Interviewer: What surface of the target does this minibinder cover?

Designer: It covers a patch of strands and surrounding loops on a CENP-V/GFA domain-containing protein from Ruegeria. The 64-residue binder lays its first helix across the patch, with its C-terminal loop alongside. All the structures and effects on binding we discuss are computed, so they are plausible estimates rather than measurements.

Interviewer: The target sequence is: MRGHCLCGTIRYEVTPPVLSCVTCHCDSCRRQCAAPMTTYFGVRDGQWRWTGDEPKTFASSPGVTRSFCSDCGTPISFRSQSMSDVLHLYVATLDDPNQLEPTLHVAHEEKLHWLKLGDGLPTCTGPDYTKVQPLP

The starting binder, our first reference, is: MSIAELQFRLLSLKHELIVAEDSKDANDPETRRYMARLSKMIRETSRELVRRDPENIPLYDYLV

Each candidate makes one change to the reference, the best binder so far. What does p.Ile18Thr do?

Designer: Binder Ile18, in the first helix, rests against target Phe78 and Met83. The candidate ranks far lower, with no reliable placement on the target. Threonine is smaller and more polar, so it probably covers this hydrophobic patch poorly.

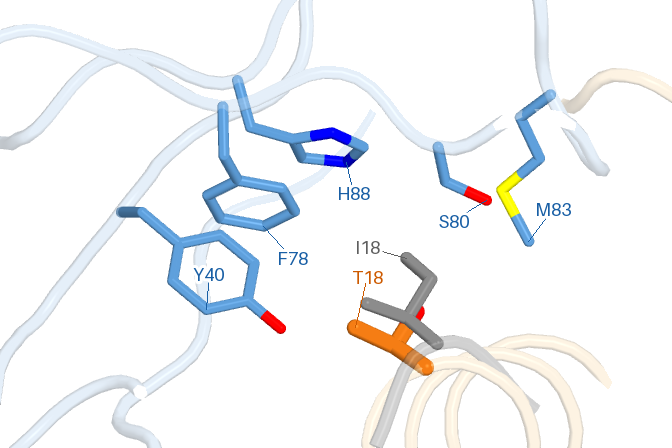
Change p.Ile18Thr overlaid on the reference pose near target Phe78 and Met83, with the old side chain gray, the new orange and target residues blue. The close-ups each come from a single predicted structure, whose polar contacts are dashed; a bond that most other predictions lack is treated as absent in the text.

Interviewer: What about p.Leu63His?

Designer: Binder Leu63, in the terminal loop, lies against target Asp85. Histidine is strongly disfavored by the calculation. The binding pose becomes uncertain, leaving no contacts from which to read a cause.

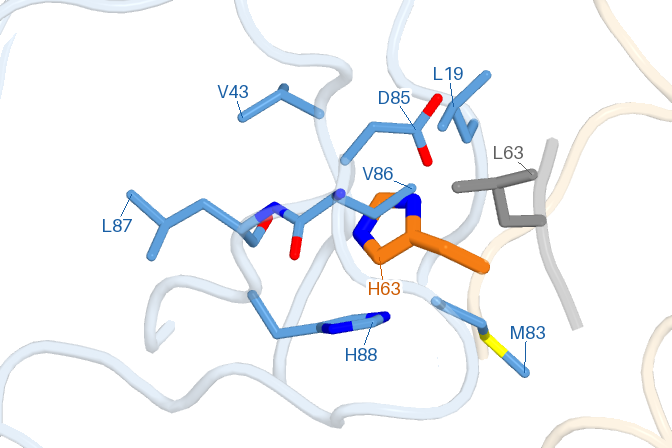
Change p.Leu63His overlaid on the reference pose near target Asp85 and Val86.

Interviewer: How does p.Glu21Thr fare?

Designer: Binder Glu21, in the first helix, hydrogen-bonds to target Ser80 and Ser82, and through its backbone to Ser61. The predicted effect is strongly negative, and no dependable pose emerges. Threonine can form hydrogen bonds too, but is probably too short to maintain this network.

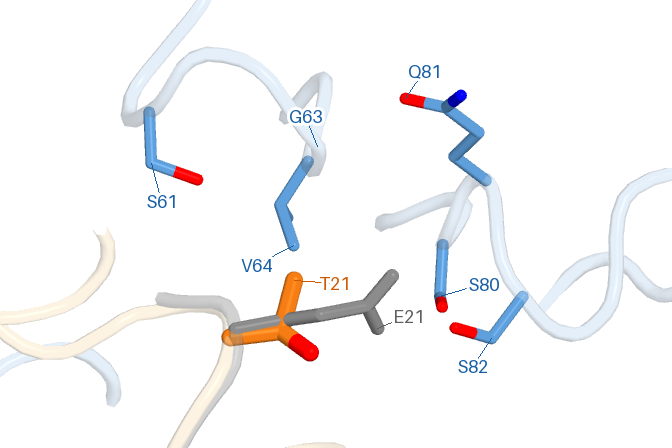
Change p.Glu21Thr overlaid on the reference pose near target Ser61, Ser80 and Ser82.

Interviewer: And p.Leu63Met?

Designer: This replaces the leucine beside target Asp85 with a more flexible hydrophobic residue. It ranks far worse and cannot be placed with confidence. Hydrophobicity alone is apparently insufficient here.

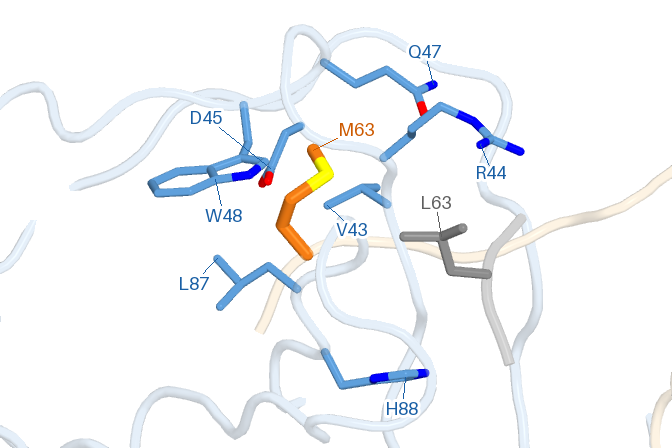
Change p.Leu63Met overlaid on the reference pose near target Arg44 and Trp48.

Interviewer: What happens with p.Val19Tyr?

Designer: Binder Val19, in the first helix, nestles against target Cys26 and Ala107. Tyrosine is predicted to be highly deleterious. There is no trustworthy pose to inspect, but its large ring may not fit a space that suits valine.

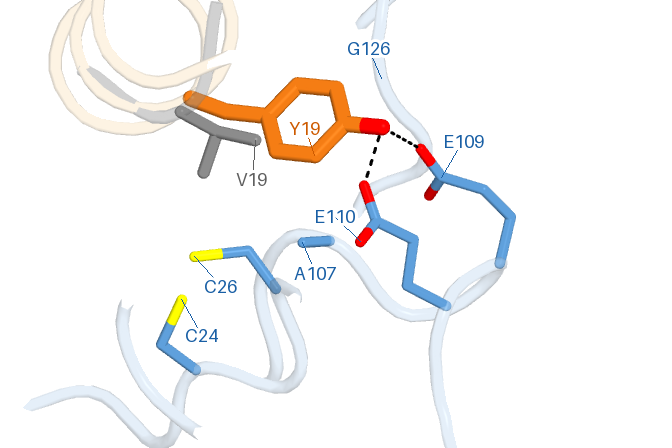
Change p.Val19Tyr with target Cys24, Cys26 and Ala107.

Interviewer: What about p.Leu63Lys?

Designer: This puts a positive charge where leucine touches target Asp85. The candidate ranks far lower, again without a settled pose, so the starting binder remains the reference. A nearby acid does not guarantee a useful salt bridge. With histidine, methionine and lysine all disfavored, leucine's shape may help organize the binder's loop.

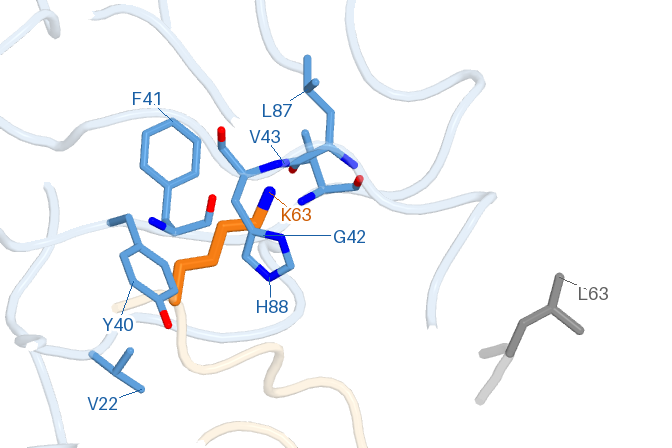
Change p.Leu63Lys overlaid on the reference pose near target Tyr40 and His88.

Interviewer: How does p.Asp22Met compare?

Designer: Binder Asp22, in the first helix, forms a salt bridge with target Arg66, hydrogen-bonds to Ser60 and Ser61, and touches Ser28 and Val64. Its backbone also bonds to target Ser28. The candidate ranks higher and becomes the reference. Methionine keeps the backbone bond and packs against target Cys29, Val64 and Phe78. Filling this largely nonpolar pocket probably outweighs the lost polar contacts, which carry the cost of stripping water from a charge.

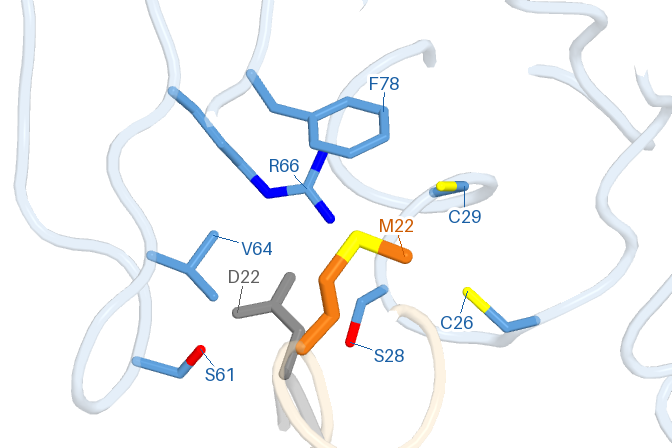
Change p.Asp22Met with target Cys29, Val64, Arg66 and Phe78.

Interviewer: And p.Met22Ile?

Designer: Binder Met22 reaches target Cys29, Val64 and Phe78. Isoleucine ranks worse. It touches target Cys26 instead of Cys29, while binder Arg9 and Glu16 lose hydrogen bonds to the target backbone. Methionine's long, unbranched chain may fit the pocket more comfortably.

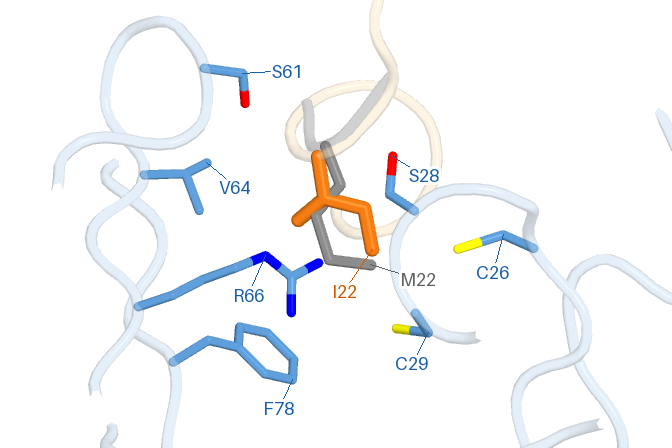
Change p.Met22Ile with target Cys26, Cys29, Val64 and Phe78.

Interviewer: What does p.Ser12His do?

Designer: Binder Ser12, in the first helix, sits against target Cys124. The change is predicted to be neutral and is not kept. Histidine makes the same contact, suggesting room for a larger residue but little to gain.

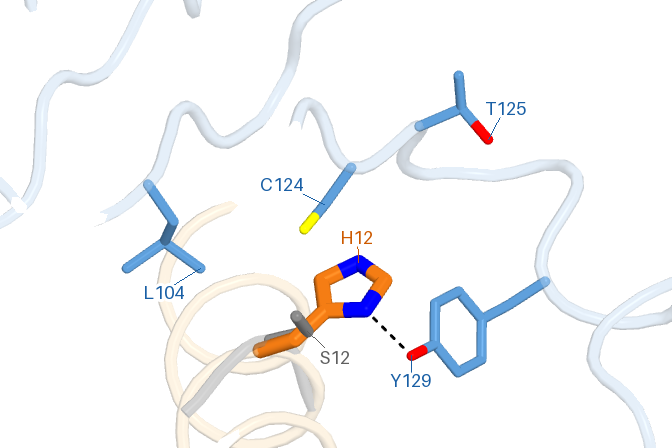
Change p.Ser12His with target Cys124 and Tyr129.

Interviewer: What happens with p.Pro58Trp?

Designer: Binder Pro58, in the terminal loop, engages target Arg44 through a backbone hydrogen bond. Tryptophan is favored by the calculation and joins Met22 in the reference. The bond persists, and the ring now lies against target Pro17 and Leu19, probably burying hydrophobic surface that proline leaves uncovered.

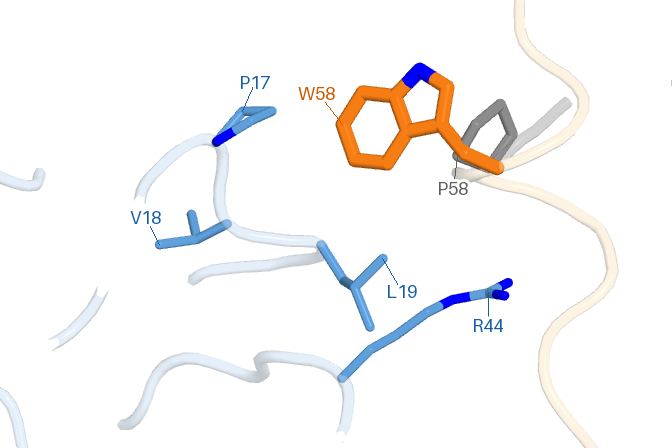
Change p.Pro58Trp with target Pro17, Leu19 and Arg44.

Interviewer: How does p.Met22Asp fare in this background?

Designer: It returns the starting residue to the spot where methionine contacts target Cys29, Val64 and Phe78. The candidate ranks far lower, so methionine stays. Aspartate recovers its bonds to target Ser60, Ser61 and Arg66 but loses Cys29 and Phe78. That supports the idea that well-fitted packing matters more here than polar pairing.

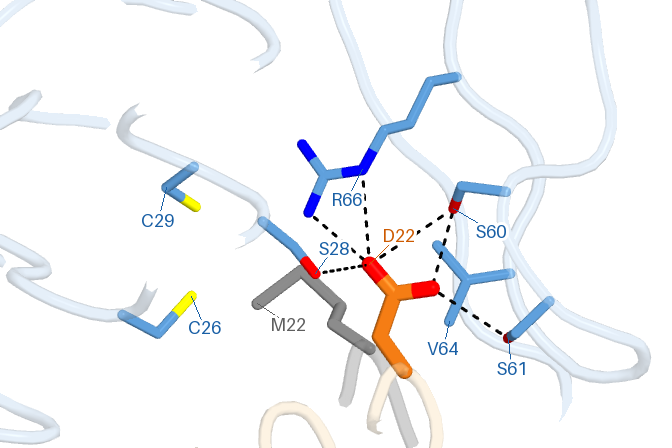
Change p.Met22Asp with target Ser60, Ser61 and Arg66.

Interviewer: What about p.Leu59Glu?

Designer: Binder Leu59, in the terminal loop, only grazes target Leu19. The predicted effect is negative. Glutamate finds no lasting partner, binder Trp58 loses target Pro17, and binder Tyr62 loses target Leu19. The leucine may help position its neighbors despite making little contact itself.

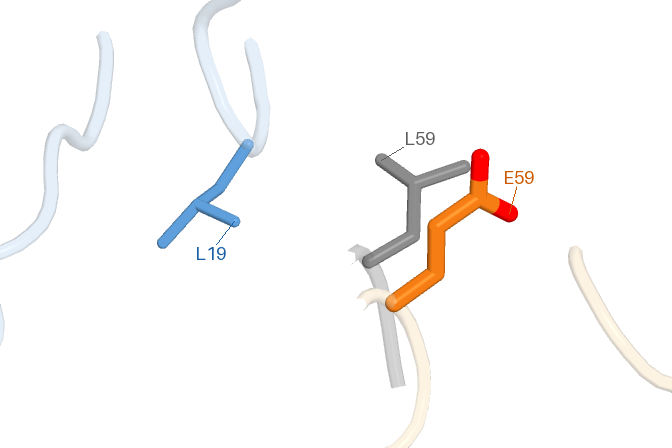
Change p.Leu59Glu with target Leu19.

Interviewer: And p.Phe8Glu?

Designer: Binder Phe8, early in the first helix, leans on target Leu104 and Pro122. The candidate ranks about level, leaving the reference unchanged. Glutamate retains only the contact with target Pro122, so the aromatic ring seems dispensable.

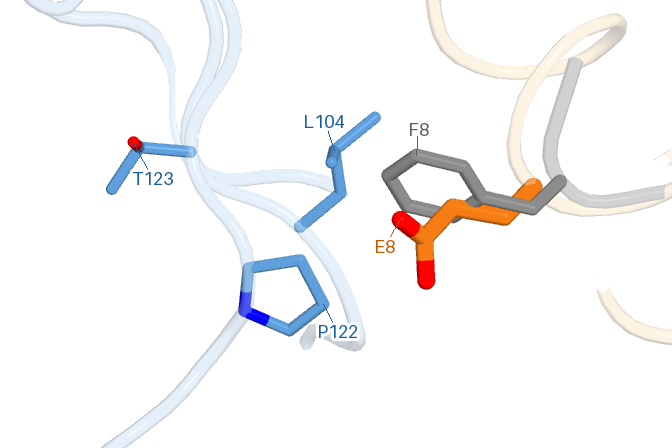
Change p.Phe8Glu with target Leu104 and Pro122.

Interviewer: What does p.Lys14Arg do?

Designer: Binder Lys14, in the first helix, runs alongside target Met83. The predicted effect is neutral, and lysine stays. Arginine keeps that contact, while a backbone hydrogen bond to target Arg44 shifts from binder Trp58 to Asp61. Either long, positive side chain appears to serve.

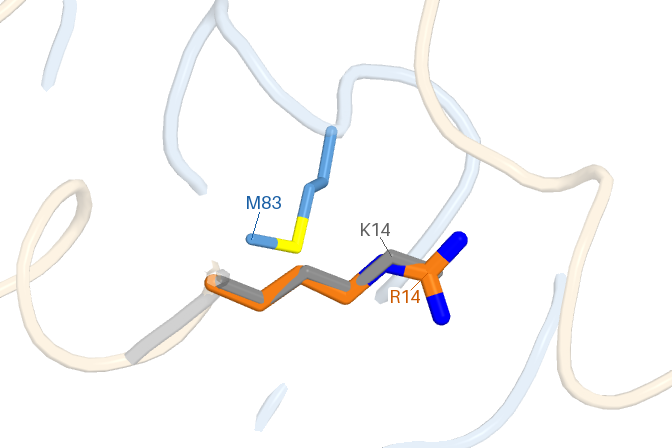
Change p.Lys14Arg with target Met83.

Interviewer: How does p.Met41Ile compare?

Designer: Binder Met41, in the second helix, just brushes target Tyr129 and Val132. The candidate ranks about the same and is not adopted. Isoleucine only skims target Tyr129, consistent with a peripheral position.

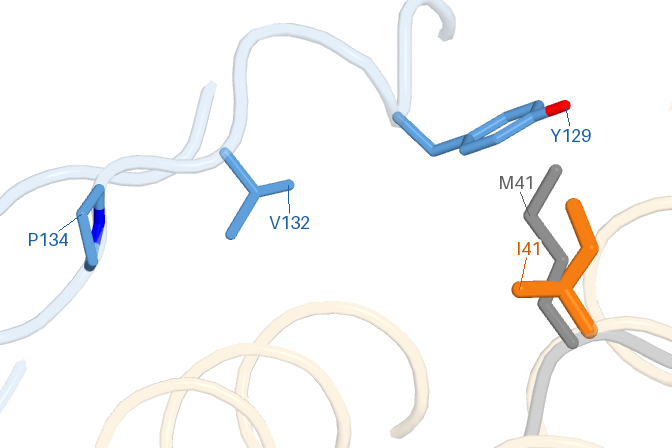
Change p.Met41Ile with target Tyr129 and Val132.

Interviewer: What about p.Trp58Leu?

Designer: Binder Trp58 covers target Pro17 and Leu19, and its backbone bonds to Arg44. Leucine is disfavored by the calculation. Like proline, it makes only the backbone bond, suggesting that this patch calls for tryptophan's reach and breadth.

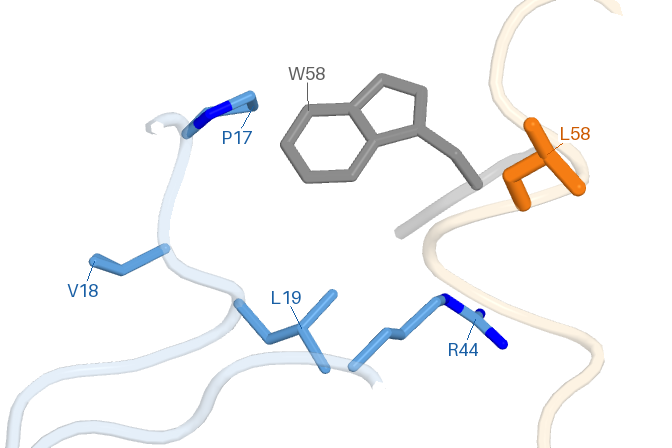
Change p.Trp58Leu with target Pro17, Leu19 and Arg44.

Interviewer: And p.Phe8Leu?

Designer: This replaces the ring that meets target Leu104 and Pro122 with a smaller hydrophobic group. The candidate ranks better and becomes the reference. Leucine keeps target Pro122, and binder His15 gains contact with target His88. The same happens with glutamate at position 8, whose effect is neutral, so the contacts do not explain the gain. Leucine may simply combine a good helical fit with nonpolar packing.

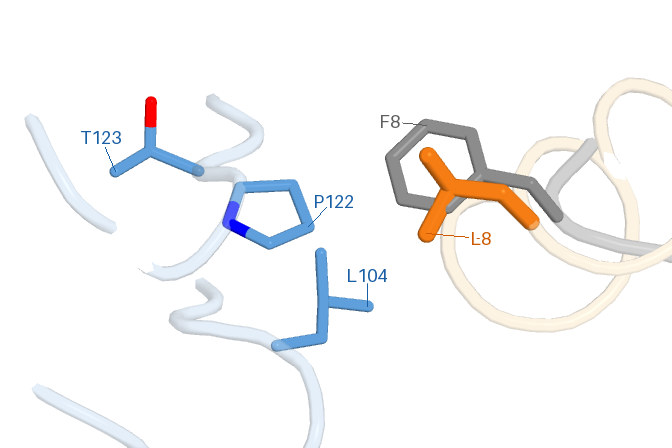
Change p.Phe8Leu with target Leu104 and Pro122.

Interviewer: Which design ranks highest overall?

Designer: The one carrying p.Phe8Leu/p.Asp22Met/p.Pro58Trp. It ranks far higher than the start, and its interface is predicted with confidence.

Its sequence is: MSIAELQLRLLSLKHELIVAEMSKDANDPETRRYMARLSKMIRETSRELVRRDPENIWLYDYLV

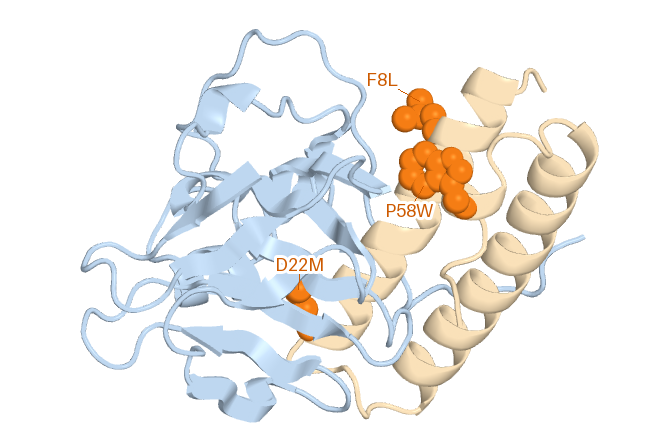
The final complex, with the target pale blue, the binder pale orange and side chains that differ from the start as orange spheres.

Interviewer: What does this target want from a binder?

Designer: The predictions favor a helix with closely fitted hydrophobic side chains: Ile18 against target Phe78 and Met83, a compact Val19 against target Cys26 and Ala107, and a flexible Met22 reaching target Cys29, Val64 and Phe78. Leucine is preferred at binder position 8. Among polar contacts, binder Glu21 reaches target Ser80 and Ser82. Binder His15 bonds to target Tyr40, and binder Leu11 meets target Val22 and Leu104, though no candidate tests either position.

In the binder's terminal loop, the predictions favor a broad Trp58 over target Pro17 and Leu19, and leucines at positions 59 and 63 despite their sparse contacts. Binder positions 12, 14 and 41 tolerate the changes tried. The calculation argues against threonine at 18 or 21, a bulky ring at 19, aspartate or isoleucine at 22, a smaller residue at 58, an acid at 59, and replacing the leucine at 63.